# Designing a small binder for ribosomal protein bS20

Our target is the small ribosomal subunit protein bS20 from a Bdellovibrionales bacterium: MATHKSAEKADRQSKVRAIRNQSLRAEAKTAVKRVRAQIAAGVKGEALEGLLKNAQSTLRRAASKGVLKPETVSRYVSRLSSAAHRASK

Our starting point is an 89-residue binder: SNTEPISSNQMINNTEILVEVLEDWLPDLPDYTPEKTEEFLDFLRNILANLILRYLASGKYKKEPEKAAEAIRLIEEFNRLIAEIRAKQ

This is the structural model for those sequences.
Amino acid sequence: MATHKSAEKADRQSKVRAIRNQSLRAEAKTAVKRVRAQIAAGVKGEALEGLLKNAQSTLRRAASKGVLKPETVSRYVSRLSSAAHRASK
Amino acid sequence: SNTEPISSNQMINNTEILVEVLEDWLPDLPDYTPEKTEEFLDFLRNILANLILRYLASGKYKKEPEKAAEAIRLIEEFNRLIAEIRAKQ
């Protein structure tokens, strides 16, 4: 049987983990949005390739930790490609 | 990245991307501190400011008033979303 002190510690640890997972999800989403905005700013060529590679790596990490669904990752990748295409015209 | 003039279509397309970034970001607002929110808004505003200066340098707004009006509408939408986000802080 857990003591009152042990239950309070477990509750605090659960809340810390939830905050960390939310932060990771938010950072992954923001990283993708930063790349979309950099595409709008005119980033191209090798610099763009680096930004895309980094964004995809961030998304894969978030998906592997279960904080993003695969469908969400696919949608973000599609939006990056669409933004790059529109900005190139 | 720089001062290179842009066309009316580039102004429209790239401002539209920035509006979409804000729209996609808005549901995630509860995940951010006010400080991180302002940092991201400033990042996007600086990109838009650069686009506006490059569009003005092109002079194209004088010859293409309907496209200039569409660009202005998108800039106004961007600013309205910024105000909405700040009101929720």

The site is mostly helical and has two kinds of surface. The target's A37, A40, A41 and A83 offer small nonpolar patches, and around them stand the positive side chains of K29, K33, R34, R36 and R86. The binder meets this site with its first two helices and the loop between them.

Every structure and outcome here reflects a computer's prediction of the interface, and none comes from the lab. In each trial we make one substitution in the binder and compare it with the baseline, the best design so far.

## E to R at position 20

In this variant, predicted recognition of the target is far poorer. The binder's E20, on the first helix, forms salt bridges with the target's R36 and R86. Arginine puts a positive charge between those positive neighbors, and no reliable pose emerges. Attraction has probably turned into repulsion, and we keep E20.

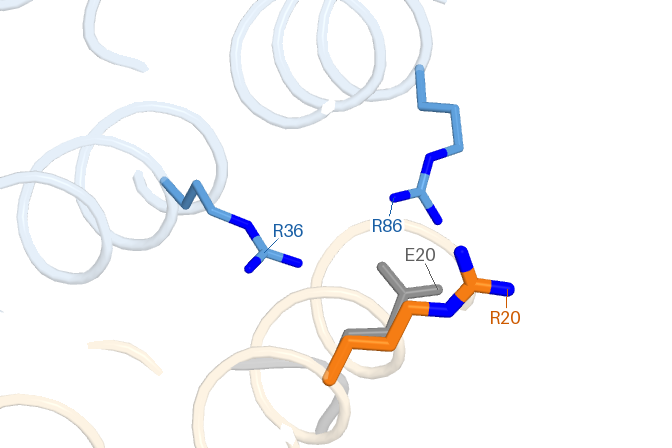
E to R at position 20 is overlaid on the earlier pose, with the old side chain gray, the new one orange and the target's R36 and R86 blue. These views use one predicted model apiece and draw its polar contacts as dashes; the text follows the consensus of the predictions, so the two can differ.

## F to N at position 43

All told, this variant is predicted to bind much more weakly. On the binder's second helix, F43 rests against the target's R34 and Q38, whose side chains have nonpolar stems that a ring can cover. Small, polar asparagine presumably cannot do that job, and the complex becomes uncertain. F43 stays.

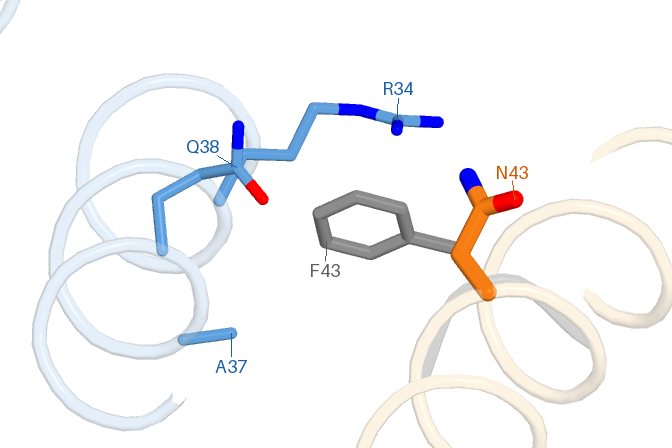
F to N at position 43 is overlaid on the earlier pose, beside the target's R34, A37 and Q38.

## L to V at position 51

If this substitution is tested, it should come out far behind the baseline. The binder's L51, also on the second helix, only grazes the target's A40, yet valine leaves no dependable pose. So light a contact hardly explains the loss; perhaps leucine supports the binder's own fold. We keep it.

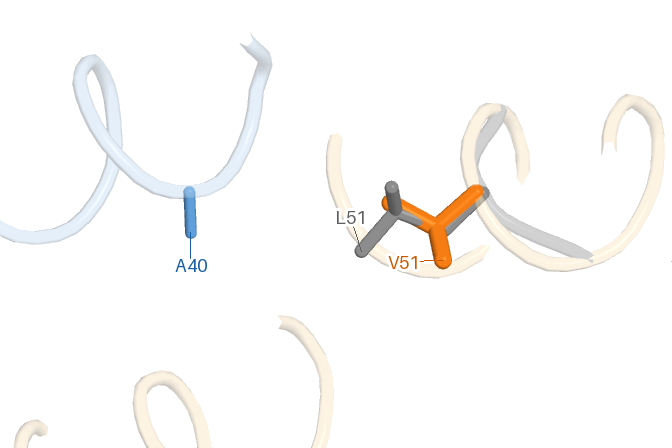
L to V at position 51 is overlaid on the earlier pose, near the target's A40.

## L to G at position 51

Here we model glycine at the same spot, and it appears to impair binding, though less severely than valine. The brush with the target's A40 again gives way to an uncertain pose. Both replacements shorten the side chain, which may matter, but the contacts don't say why glycine costs less. L51 remains.

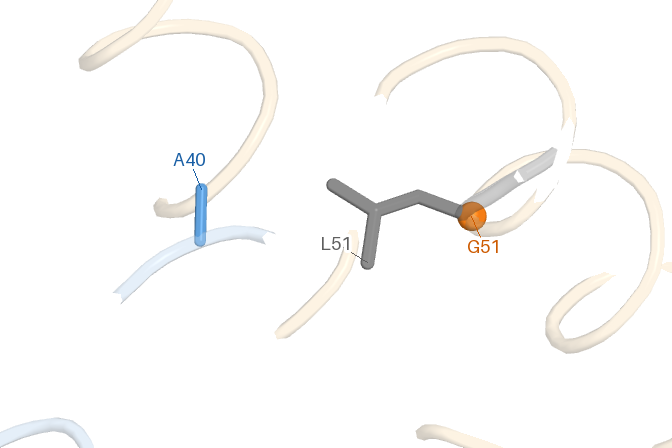
L to G at position 51 appears with the target's A40.

## L to K at position 53

With lysine here, predicted recognition of the target is far better. Neither residue at this second-helix position makes lasting contact with the target, so the interface changes lie elsewhere. The binder's P30 gains a backbone hydrogen bond to the target's Q22, and the binder's D31 trades its hydrogen bond to Q22 for a salt bridge with the target's K29. The binder's E20 loses its bridge to the target's R36, and its Y32 loses a hydrogen bond to the target's A26 backbone.

That mixed exchange doesn't explain so large a gain, and the effect is presumably indirect. We carry K53 into the new baseline.

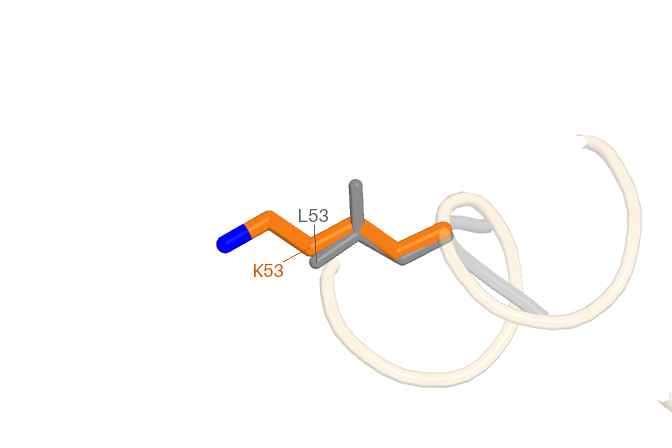
L to K at position 53 is shown, with no target residue close enough to draw.

## L to P at position 44

On balance, this variant is expected to bind far more weakly. The binder's L44 just brushes the target's A37, and with proline the binder cannot be placed reliably. Proline lacks the backbone NH that a helix needs, so it probably distorts the second helix. We keep L44.

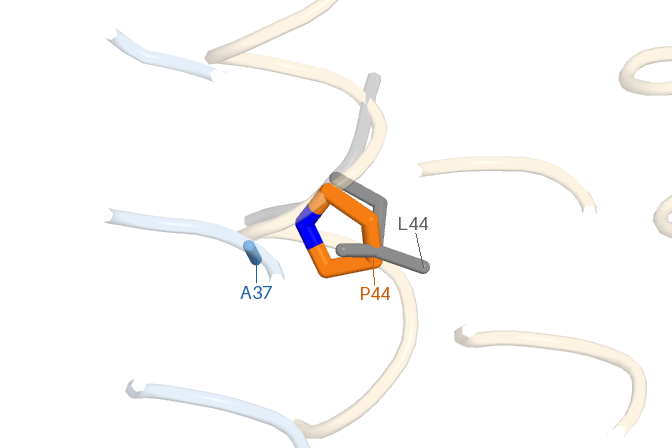
L to P at position 44 is overlaid on the earlier pose, near the target's A37.

## N to D at position 9

Put to the test, this substitution should fall well behind the baseline. Position 9, early in the binder's first helix, has no persistent target contact with either residue. The binder's E20 regains its salt bridge to the target's R36, while its D24 loses one to the target's R79. That swap leaves the large drop unexplained, but evidently extra negative charge is no guarantee against a positive target. N9 stays.

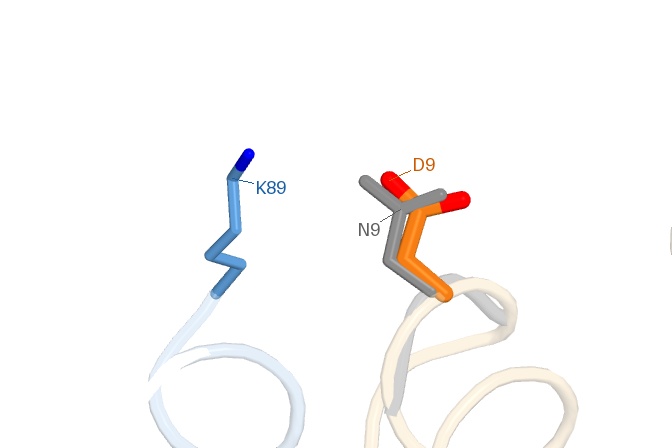
N to D at position 9 appears with the target's K89.

## F to K at position 43

What we model now is lysine at position 43, and it appears to impair binding severely. In this baseline the binder's F43 lies against the target's R34 and A37; with lysine, no trustworthy pose remains. Positive charge beside R34 may hurt, but neutral asparagine also does badly, so the likelier shared cause is loss of the broad nonpolar ring. We retain F43.

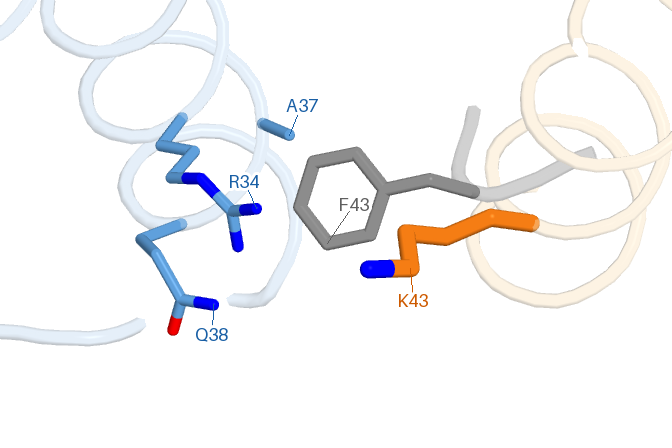
F to K at position 43 is shown with the target's R34, A37 and Q38.

## V to D at position 21

In this variant, predicted recognition of the target is intact. The binder's V21, on the first helix, nestles against the target's K33 and R36. Aspartate keeps both contacts and adds a salt bridge to R36. The binder's N13 and E16 also gain polar links to the target's R86, while its D31 leaves the target's A26. The new bonds may just offset the cost of partly burying a charge. With no net gain, V21 stays.

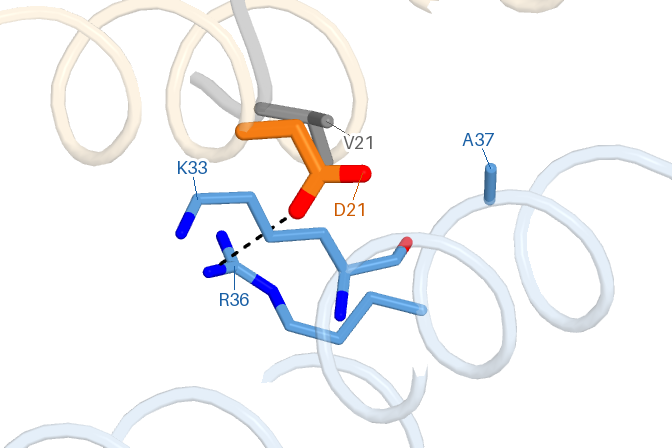
V to D at position 21 appears with the target's K33, R36 and A37.

## I to V at position 17

Overall, this variant is computed to bind much more weakly. The binder's I17 reaches from the first helix to the target's R36, A40 and A83. Valine is just one methylene group smaller, yet the pose becomes unreliable. Alanines reach out very little, so the binder probably has to supply the length. We keep I17.

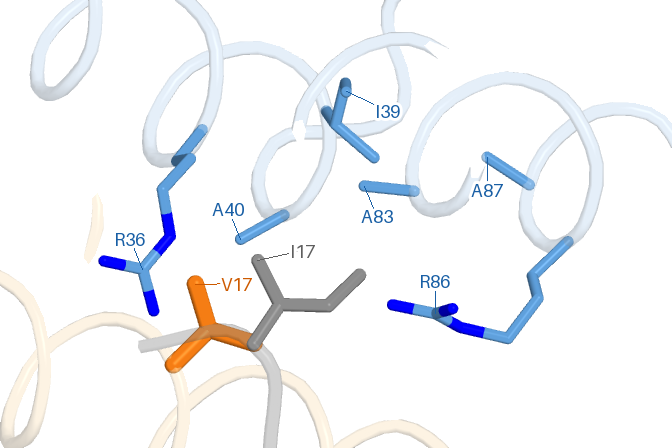
I to V at position 17 is shown among the target's R36, I39, A40, A83, R86 and A87.

## R to K at position 54

If we test lysine here, it should come out behind the baseline. From the binder's second helix, R54 donates a hydrogen bond to the backbone of the target's A41. Lysine keeps the charge but only skims A41, although the binder's D31 recovers its hydrogen bond to the target's Q22. The lost bond to A41 need not be the cause of the drop. R54 stays.

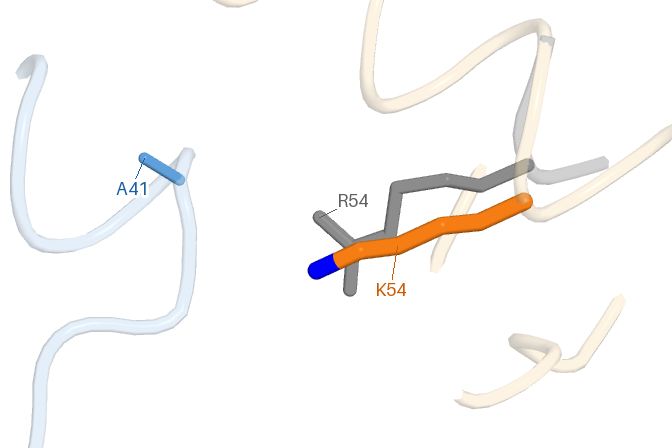
R to K at position 54 appears with the target's A41.

## R to Q at position 54

This time we model glutamine, and it appears to leave binding about the same. It gives up the hydrogen bond to the target's A41 and has no regular target contact, while the binder's N13 gains a bond to the backbone of the target's R86. So the A41 bond looks dispensable, and its loss alone cannot explain the lysine result. The baseline keeps R54.

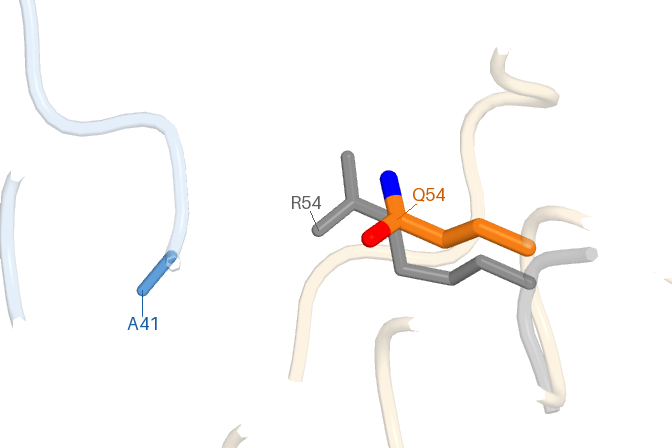
R to Q at position 54 is shown with the target's A41.

## E to I at position 20

With isoleucine here, predicted recognition of the target is much poorer. The binder's E20 now bridges to the target's R86 alone, and the variant finds no convincing pose. Like arginine, isoleucine cannot accept a hydrogen bond from R86, which may be what this position requires. E20 remains.

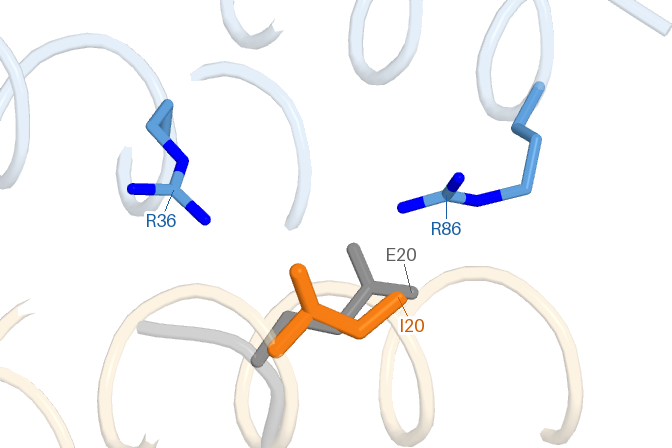
E to I at position 20 is overlaid on the earlier pose, beside the target's R36 and R86.

## L to V at position 18

All told, this variant is expected to bind far more weakly. The binder's L18, on the first helix, covers the target's A37 and A40, and with valine its placement becomes doubtful. As at position 17, the shorter side chain probably cannot reach the alanines, and valine also suits helices less well than leucine. We keep L18.

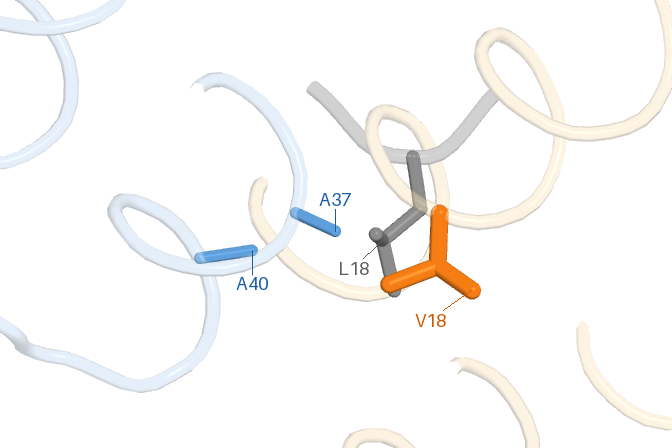
L to V at position 18 appears with the target's A37 and A40.

## N to R at position 14

If this substitution is tested, it should come out ahead of the baseline. The binder's N14, on the first helix, touches the target's A40 and hydrogen-bonds to its backbone. Arginine still touches A40, but extends to the target's A87 and bonds to that backbone instead. The binder's N13, E16 and I17 all gain contacts with the target's R86, while its P30 and D31 lose theirs with the target's Q22 and A26, respectively.

The longer reach plausibly secures this end of the interface. A positive residue can suit a positive target when its partner is a backbone oxygen. R14 joins K53 in the baseline.

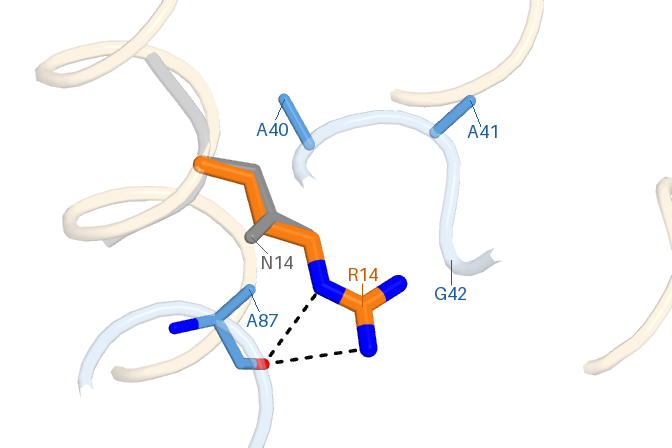
N to R at position 14 is shown with the target's A40, A41, G42 and A87.

## R to Y at position 14

Next we model tyrosine there, and it appears to impair binding. It still lies against the target's A40 and A87 but lacks arginine's backbone hydrogen bond, and the binder's I17 loses touch with the target's R86 and A87. New contacts from the binder's D24 and D28 to the target's R79 and Y76 apparently don't compensate. Bulk alone seems insufficient, so we keep R14.

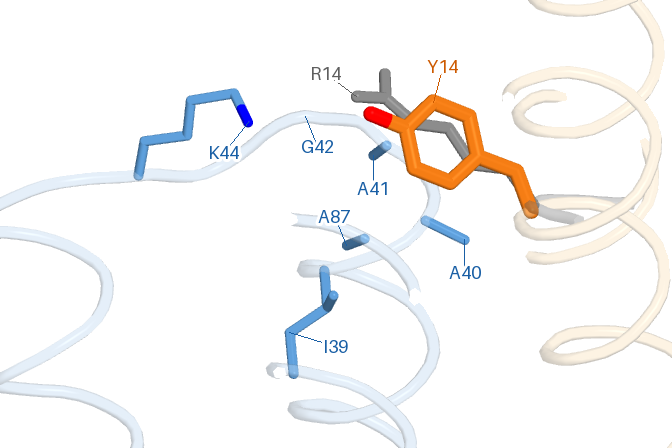
R to Y at position 14 appears with the target's I39, A40, A41, G42, K44 and A87.

## D to E at position 28

In this variant, predicted recognition of the target is essentially unchanged. Late in the binder's first helix, either acid rests against the target's K29 and forms salt bridges with K29 and K33. Those flexible lysines probably accommodate the extra length. The binder's Y32 loses hydrogen bonds to the target's T30 and K33 at no evident net cost. D28 stays.

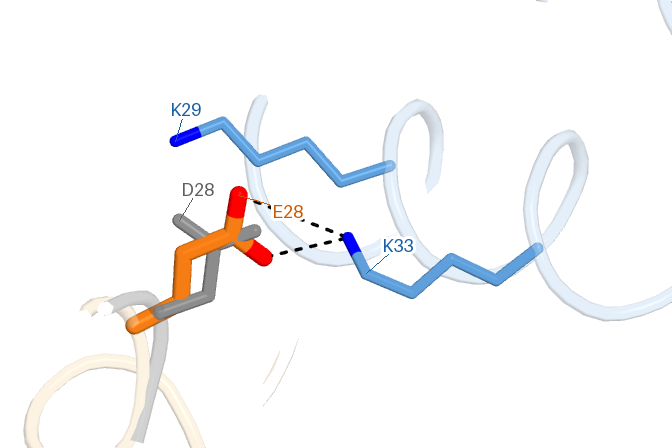
D to E at position 28 is shown with the target's K29 and K33.

## E to Q at position 20

Taken together, this variant is predicted to bind about as well as the baseline. Glutamine replaces the salt bridge to the target's R86 with a hydrogen bond. The binder's E16 also loses its bridge to R86, and its R14 lets go of the target's A87. Glutamate and glutamine both offer an accepting oxygen, which arginine and isoleucine lack. That may matter more than negative charge, though the baselines differ. We keep E20.

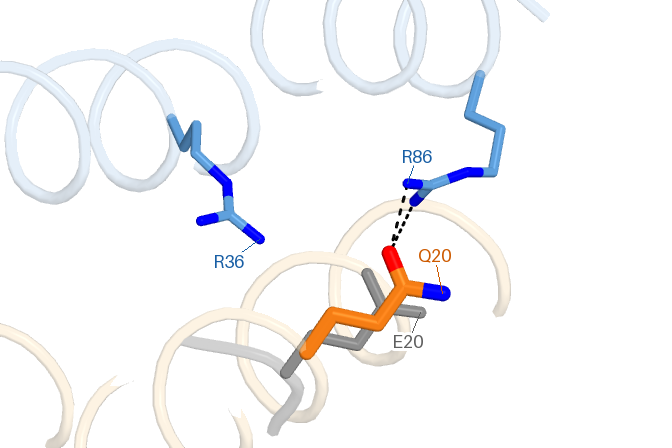
E to Q at position 20 appears with the target's R36 and R86.

## What this target wants from a binder

The best design carries L to K at position 53 and N to R at position 14. It is predicted to bind far better than the start, with a confidently modeled interface.

Here is its sequence: SNTEPISSNQMINRTEILVEVLEDWLPDLPDYTPEKTEEFLDFLRNILANLIKRYLASGKYKKEPEKAAEAIRLIEEFNRLIAEIRAKQ

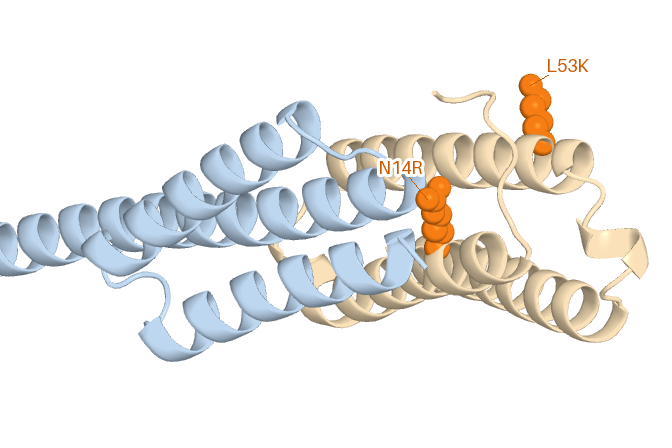
The whole final complex shows the target in pale blue and the binder in pale orange, with side chains that differ from the start as orange spheres.

The predictions favor a core of large nonpolar side chains over the target's alanines and the stems of its arginines. In the binder, that means I17, L18 and F43, with L44 and L51 possibly supporting the fold. The binder's W25, F40 and I47 add contacts but are untested.

Around that core, they favor polar partners for the target's positive residues: a hydrogen-bond acceptor, E or Q, at binder position 20 facing the target's R86, and either acid at 28 facing its K29 and K33. At binder position 14 they favor arginine, which reaches the target's A87 backbone. Position 21 accepts V or D, and 54 accepts R or Q better than K. Lysine at 53 helps from outside the interface, for reasons that remain unclear.

They argue against shortening the binder's residues at 17, 18 or 51, replacing the ring at 43 with a polar side chain, or putting proline at 44. They also disfavor R or I at 20 and D at 9. Above all, they favor preserving the nonpolar fit, since an added salt bridge does not by itself bring stronger predicted binding.